Researcher: The target is a PqqD family protein, or possibly one domain of it, and the binder is a nanobody.

Target sequence: MSKVVDITDKLNFEESPKLVIRGELYTVNDSAEAMLKMMAYFDDQPTAKTVVEVYEILFSEEDRNRINALKLNFQDLTTIIKAAMDLVRGADDDEESPS

Starting nanobody: QVQLQQSGGGLVQAGGSLRLSCAASGRTSSINAMGWFRQAPGKEREFVGGINFIFGVITYADSVRGRFTISRDDAKATVYLQMNSLKPEDTAVYYCATVGPNQVNLKDEDFNIWGQGTQVTVSS

Here is the predicted structure of the unmutated complex.
């Protein structure tokens, strides 16, 4: 007979974190899939390409369209990405690159 | 602009520890990455490790991985290099450096603001 184990009570099921920008909410993708994708991009030292790729993982296309419509400069965009990373990683936890 | 002030070097016996500090001042909110480099007499400068502040990612050179630890204090705009299990081969002048506000890379040629350097001497 196959084993069936219900692990529902061992899972957290927390809602994804959100950022507020000018009173509007933006959902940060903190899924396990998103975290695994980002870790793969961190195998080497981050580059400008890494910024674009992480931005596309952290935010849905709809939310990215709303952020892009703000016409932010590069520093403002990296500030948003940093805030999103702090939410998914914890503000006081830096992570060593695998490489 | 941005200025970098280093501290914390000195003489230590092999197997010992030192902690280097790199304090940034000026427009520190625009710093996307900081790196540690070292240069021994007669050798080329080499990357030791660095931190990308956008992603919170720390990278180490293979020669120091597991022995050196990078950490930060954002309130003080300061990055630390904790050096444990020091070897005579770690003897060098250590530099911290940062990239400009629109740069993300930790490559040597992309760093344009450098600290003054700190001597670390590890005796056998």
């Amino acid at each position: 007979m196959s084993k069936v184990v219900d692990i529902t009570d061992k899972l957290n099921f927390e809602e994804s974190p959100k950022l507020v920008i000018r009173g509007e909410l933006y959902t940060v993708n903190d899924s396990a899939e998103a975290m695994l994708k980002m870790m793969a991009y961190f195998d080497d030292q981050p580059t400008a390409k890494t910024v674009v790729e992480v931005y596309e993982i952290l935010f849905s296309e709809e939310d990215r369209n709303r952020i892009n419509a703000l016409k932010l400069n590069f520093q403002d965009l990296t500030t948003i990405i940093k805030a999103a990373m702090d939410l998914v990683r914890g503000a006081d936890d830096d992570e060593e690159s695998p490489s | 602009q941005v200025q970098l002030q280093q501290s914390g070097g000195g003489l230590v016996q092999a197997g010992g520890s030192l902690r280097l500090s790199c304090a940034a001042s000026g427009r520190t909110s625009s710093i996307n990455a900081m790196g540690w480099f070292r240069q021994a007499p007669g050798k080329e400068r080499e990357f030791v490790g660095g931190i990308n502040f956008i992603f919170g990612v720390i990278t180490y050179a293979d020669s120091v991985r597991g022995r050196f630890t990078i950490s930060r204090d954002d309130a003080k705009a300061t990055v630390y290099l904790q050096m444990n299990s020091l070897k005579p081969e770690d003897t060098a002048v250590y530099y911290c450096a940062t990239v400009g506000p629109n740069q993300v890379n930790l490559k040597d040629e992309d760093f344009n603001i450098w600290g003054q350097g700190t001597q670390v001497t590890v005796s056998s």

Where is the site?

Modeller: It spans the target's loop from F42 to T47 and the helical stretches A48 to V54 and F74 to R89. Structures and binding outcomes here are all predictions from a modelled interface, not measurements. Numbering is sequential along each chain, with no antibody scheme. Substitutions are made in the nanobody and judged against the baseline, the best design so far.

Researcher: What about L to N at position 106? This CDR3 leucine rests against target Q45.

Modeller: It is predicted to weaken binding greatly, and no reliable pose emerges. A smaller, polar side chain probably covers Q45 less well.

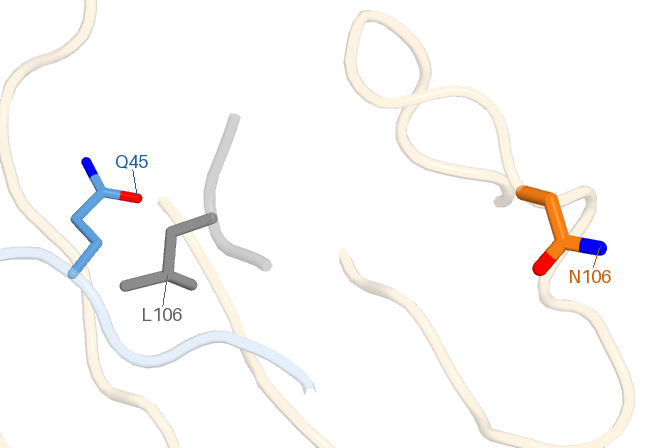
L to N at position 106 beside target Q45, with the old side chain gray, the new one orange and target residues blue. Only one of the repeated predictions is pictured each time, with dashes for its possible hydrogen bonds; the discussion ignores those that don't recur across predictions.

Researcher: And G to D at position 56, in CDR2? The glycine's backbone hydrogen-bonds to target R89 and E95.

Modeller: Predicted binding is essentially unchanged, so glycine stays. The aspartate forms salt bridges with target K82 and R89 but sits near the negative D86. Repulsion and the lost backbone bonds may offset the gain.

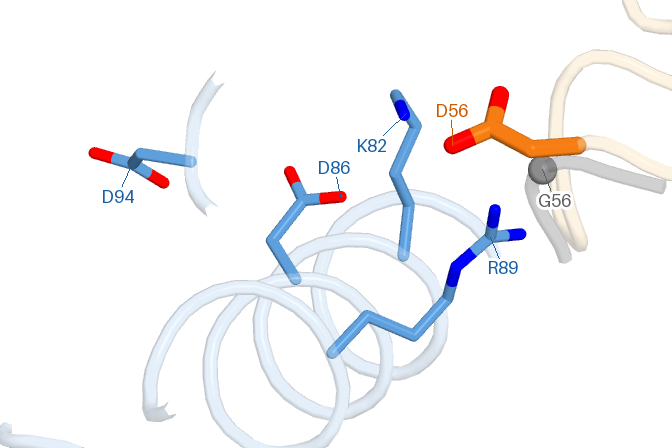
G to D at position 56, with target K82, D86, R89 and D94.

Researcher: Take S to T at position 29 with P to S at position 101. The old residues graze target Q75 and F74, respectively.

Modeller: The pair is expected to hurt, and the pose is uncertain. Such light contacts explain little, though losing proline could loosen CDR3.

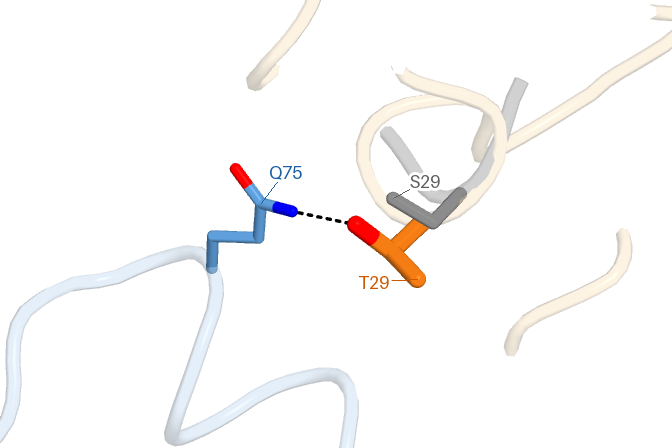
S to T at position 29, near target Q75.

Researcher: What of S to Y at position 29, at that same light CDR1 contact with target Q75?

Modeller: It is predicted to be tolerated, without benefit. The new residue makes a backbone hydrogen bond with target K82, which nanobody I31 and N32 also reach. This position seems to have room for a ring.

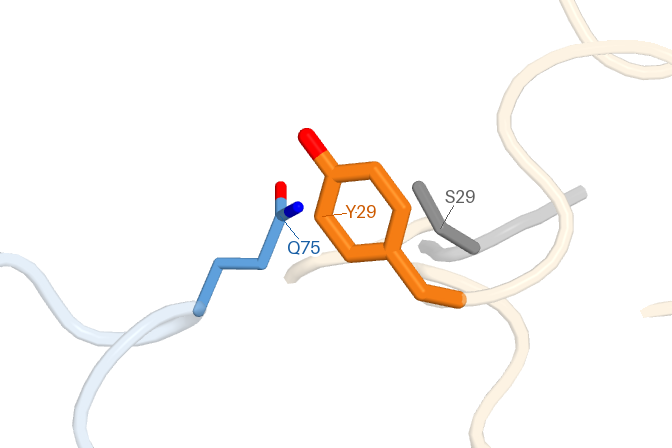
S to Y at position 29, near target Q75.

Researcher: How does N to S at position 102 fare? The asparagine lies against target F74.

Modeller: It comes out level in the prediction. Serine only brushes F74, suggesting that the fuller contact contributes little.

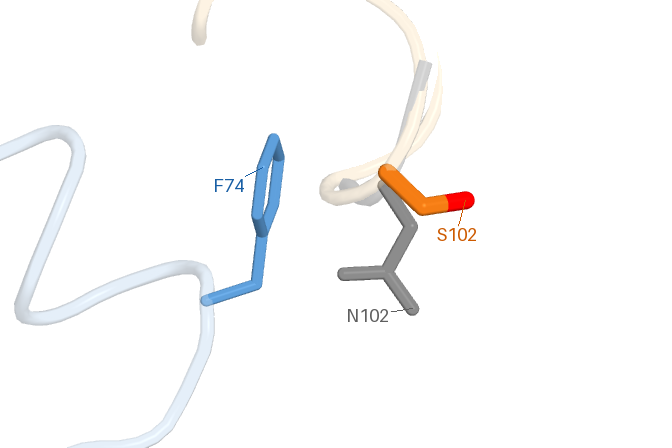
N to S at position 102, beside target F74.

Researcher: Consider I to M at position 51 with P to F at position 101. The originals just reach target D94 and F74, respectively.

Modeller: Predicted binding is much weaker, with no dependable pose. Both designs that replace P101 fall behind, which may reflect a role in loop shape, but neither isolates it.

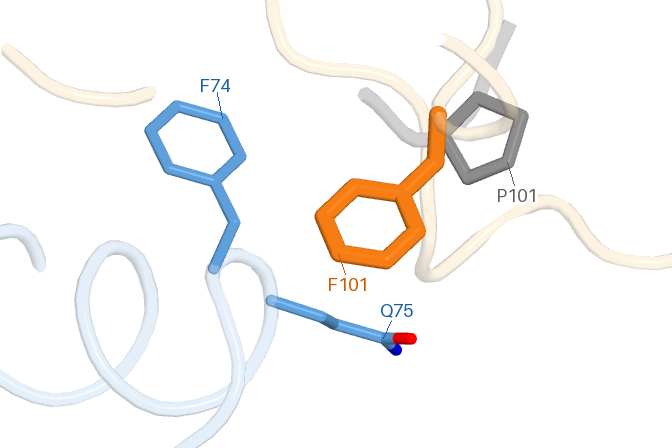
P to F at position 101, with target F74 and Q75.

Researcher: And F to A at position 55? This CDR2 ring nestles among target F42, P46, T50, V51, V54, I81 and M85, while its backbone hydrogen-bonds to R89.

Modeller: That is predicted to be severely damaging, and the nanobody finds no convincing placement. Alanine's methyl group would leave this largely hydrophobic pocket mostly empty.

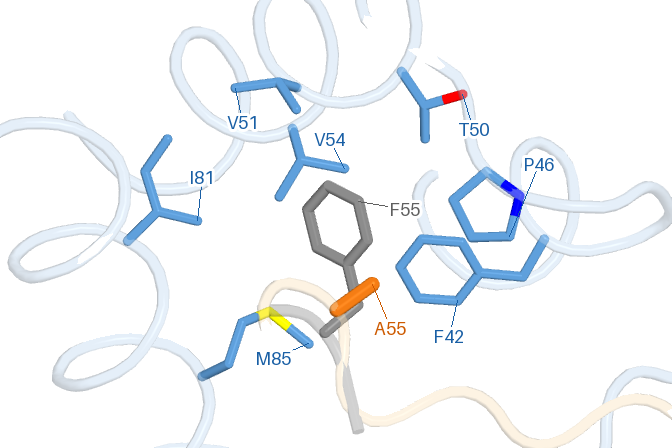
F to A at position 55, among target F42, P46, T50, V51, V54, I81 and M85.

Researcher: What about V to A at position 104, where CDR3 meets target T47, V51 and F74?

Modeller: It is predicted to weaken binding, leaving the pose unresolved. Valine's branched side chain probably fills a space that alanine cannot span.

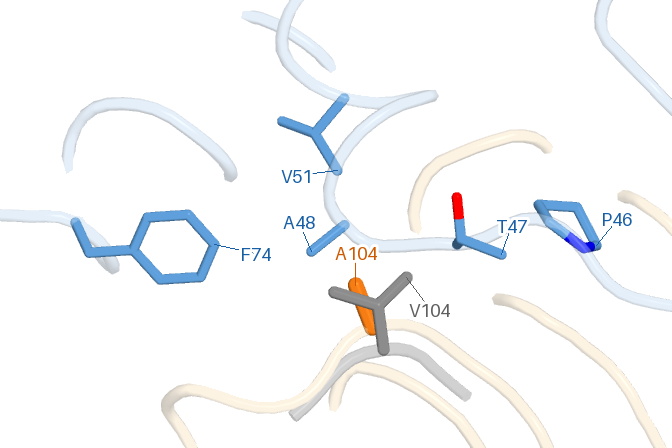
V to A at position 104, with target P46, T47, A48, V51 and F74.

Researcher: Suppose we pair I to R at position 51 with N to H at position 52. The isoleucine skims target D94, and the asparagine sits against target P46.

Modeller: The design comes out far behind in the prediction, without a trustworthy pose. A long charged side chain or a bulkier ring could distort CDR2, but their effects cannot be separated.

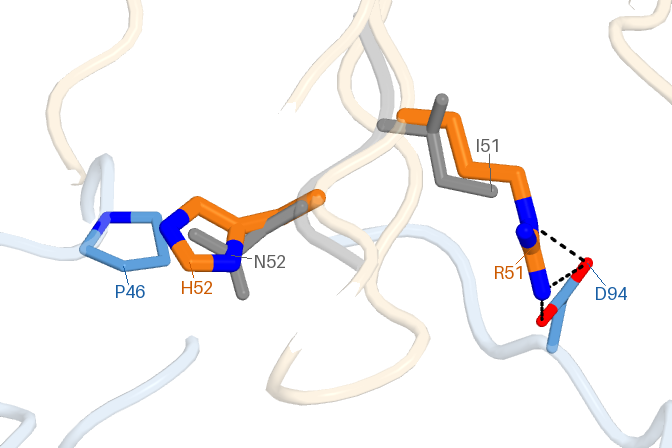
I to R at position 51 and N to H at position 52, with target P46 and D94.

Researcher: And F to P at position 55 with N to I at position 105? The phenylalanine fills the pocket, while the asparagine lightly touches target P46 and T47.

Modeller: They are expected to hurt badly, and no pose is credible. Proline removes the aromatic ring and constrains the backbone, a plausible cause, though the isoleucine may contribute.

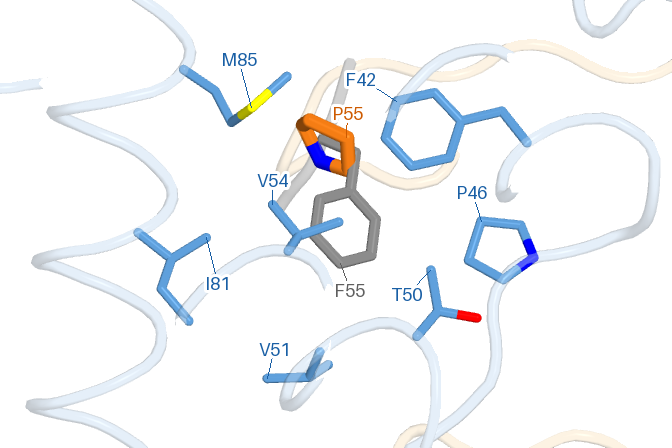
F to P at position 55, among target F42, P46, V51, I81 and M85.

Researcher: How about F to D at position 111? This CDR3 residue has no consistent target contact.

Modeller: It is predicted to strengthen binding greatly and becomes the baseline. The aspartate has no consistent contact either, but elsewhere nanobody F47 now meets target Q45, the G50 backbone hydrogen-bonds to Q45, and nanobody T59 meets target D44. The effect looks indirect, perhaps a shift in CDR3 that lets the target's loop settle closer.

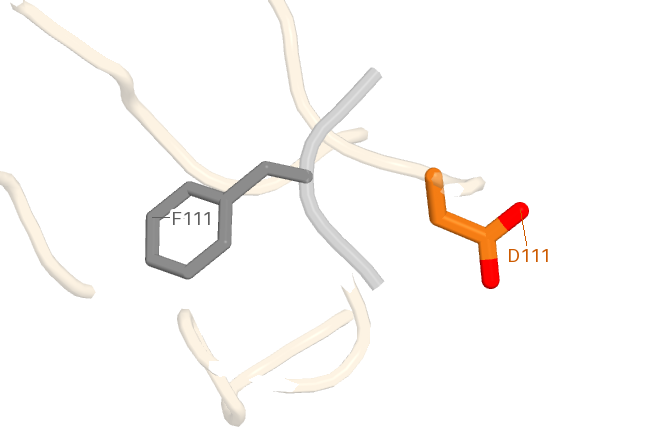
F to D at position 111, with no target residue close enough to draw.

Researcher: With D111 in place, what about F to H at position 55, in the pocket lined by target F42, I81 and M85?

Modeller: Predicted binding is far weaker, and the placement is unreliable. Histidine keeps a ring, but a smaller, polar one that probably suits these greasy walls poorly.

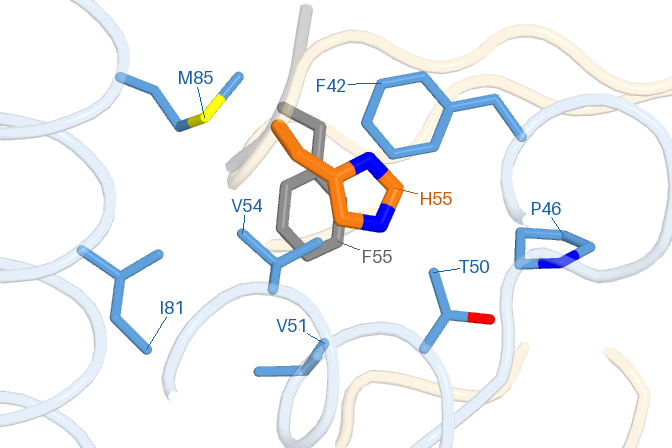
F to H at position 55, among target F42, P46, V51, I81 and M85.

Researcher: And N to V at position 105? In this baseline the asparagine rests on target T47.

Modeller: It comes out behind in the prediction. Valine keeps that contact, but nanobody V104 loses its own with T47, and nanobody G50 and T59 lose their hydrogen bonds to target Q45, although T59 lies against it. The branched side chain may disturb the fit along this loop.

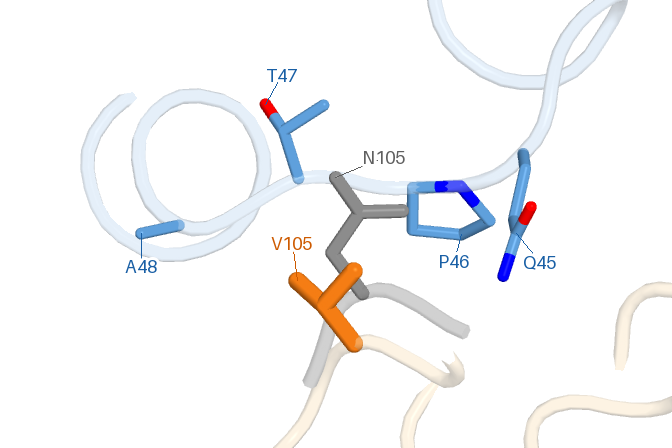
N to V at position 105, with target Q45, P46, T47 and A48.

Researcher: Take I to E at position 54 with F to M at position 55. The isoleucine contacts target T78 and I81, beside the phenylalanine's pocket.

Modeller: Together they are predicted to be very damaging, with no settled pose. Glutamate brings charge to a nonpolar contact, and methionine lacks the ring's flat shape. Either could be responsible.

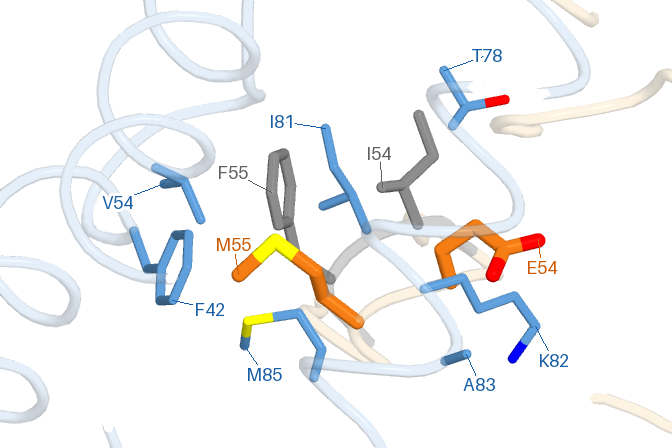
I to E at position 54 and F to M at position 55, with target F42, V54, T78, I81, K82 and M85.

Researcher: What of G to R at position 100, a CDR3 residue without a stable target contact?

Modeller: It is predicted to be tolerated but gains nothing, so glycine stays. Arginine finds no lasting partner on the target, and nanobody V104 merely trades target A48 for P46.

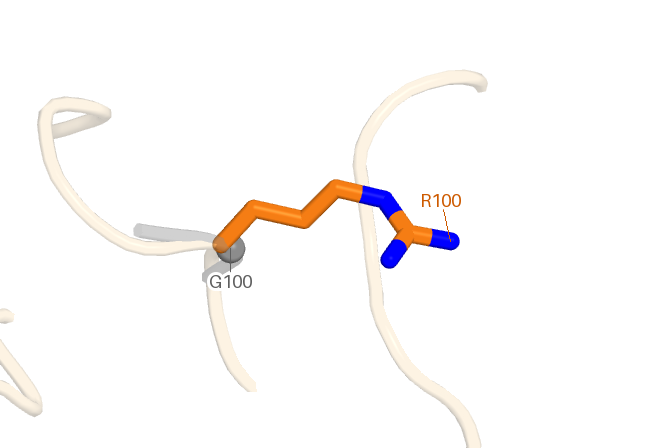
G to R at position 100, with no target residue close enough to draw.

Researcher: And N to Q at position 52 with F to L at position 53? The asparagine contacts target P46, and the phenylalanine grazes target K82.

Modeller: The pair is expected to hurt. Both contacts persist, and CDR2 gains others with target D94, E95 and S97. However, nanobody G50 and T59 lose their hydrogen bonds to target Q45, and T59 leaves D44. Holding the loop seems to matter more than reaching the target's tail.

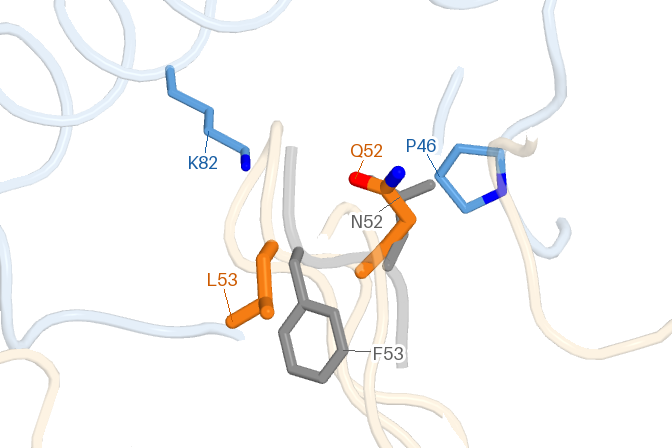
N to Q at position 52 and F to L at position 53, with target P46 and K82.

Researcher: Consider F to Y at position 55 with T to S at position 59. The phenylalanine occupies the pocket, while the threonine touches target D44 and hydrogen-bonds to Q45.

Modeller: They are predicted to weaken binding sharply, and the pose is in doubt. The pocket may not accept tyrosine's hydroxyl, or serine may hold the loop less well.

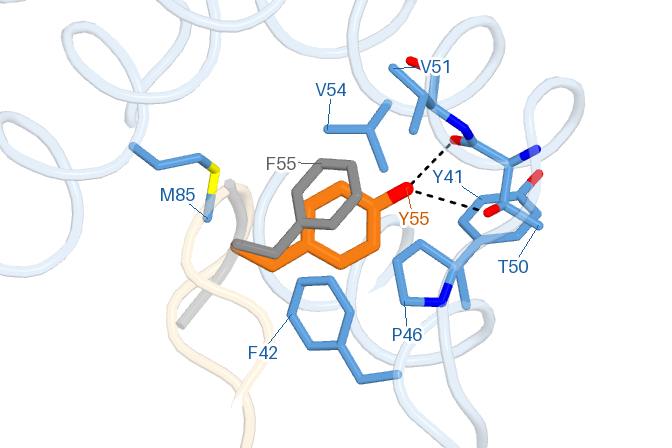
F to Y at position 55, among target Y41, F42, P46, V54 and M85.

Researcher: What about G to K at position 50 with I to W at position 54? The glycine's backbone bonds to target Q45, and the isoleucine lies on target T78 and I81.

Modeller: This design falls far behind in the prediction, with no clear placement. Both substitutions add bulk at close contacts, so crowding at either is plausible.

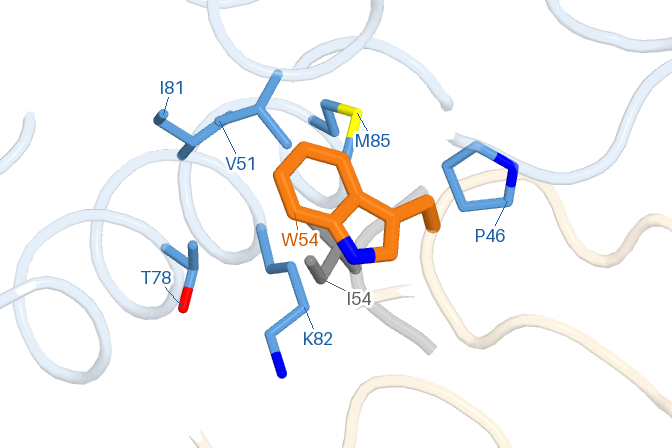
I to W at position 54, with target P46, V51, T78, I81, K82 and M85.

Researcher: And G to D at position 56 with D to S at position 110? The glycine now only brushes target R89, and the aspartate has no regular target contact.

Modeller: The pair is predicted to be advantageous and is carried forward. Nanobody D56 again bridges target K82 and R89 near D86, while S110 makes no regular contact. Glycine may have less to lose in this baseline, but D56 alone was neutral earlier, so neither substitution can take sole credit.

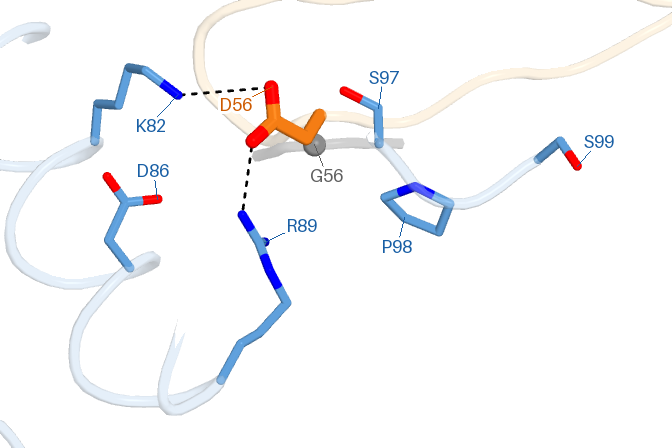
G to D at position 56, with target K82, D86 and R89.

Researcher: Which design is best overall?

Modeller: The one carrying D56, S110 and D111. Its predicted binding is much stronger than the starting design's, with moderate confidence in the interface.

Final nanobody: QVQLQQSGGGLVQAGGSLRLSCAASGRTSSINAMGWFRQAPGKEREFVGGINFIFDVITYADSVRGRFTISRDDAKATVYLQMNSLKPEDTAVYYCATVGPNQVNLKDESDNIWGQGTQVTVSS

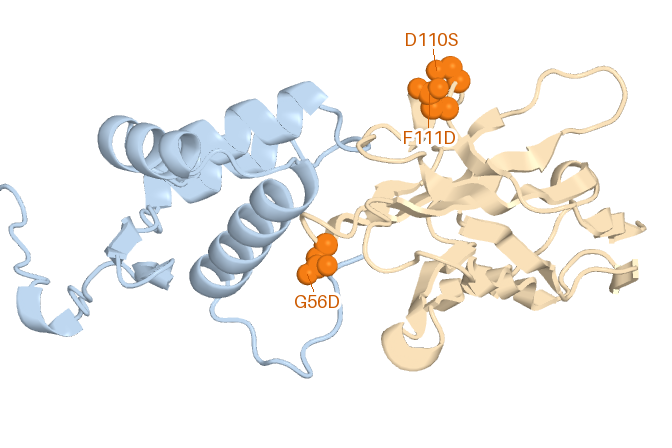
The final complex, with the target pale blue, the nanobody pale orange and side chains that differ from the start as orange spheres.

Researcher: What does this target want from a binder?

Modeller: The predictions favor phenylalanine at nanobody position 55, filling the hydrophobic pocket, with valine at 104 against target V51 and F74, and leucine rather than asparagine at 106. Isoleucine at 54 covers target T78 and I81, though it was never changed alone. Along the target's D44 to T47 loop, they favor keeping nanobody G50, T59 and N105 and preserving the hydrogen bonds to Q45. They prefer aspartate to phenylalanine at 111, away from the interface, while aspartate at 56, facing target K82 and R89, comes out ahead only in the design with S110 and D111. They argue against small or polar replacements at 55, shrinking 104, and trading the hold on the target's loop for contacts with its tail.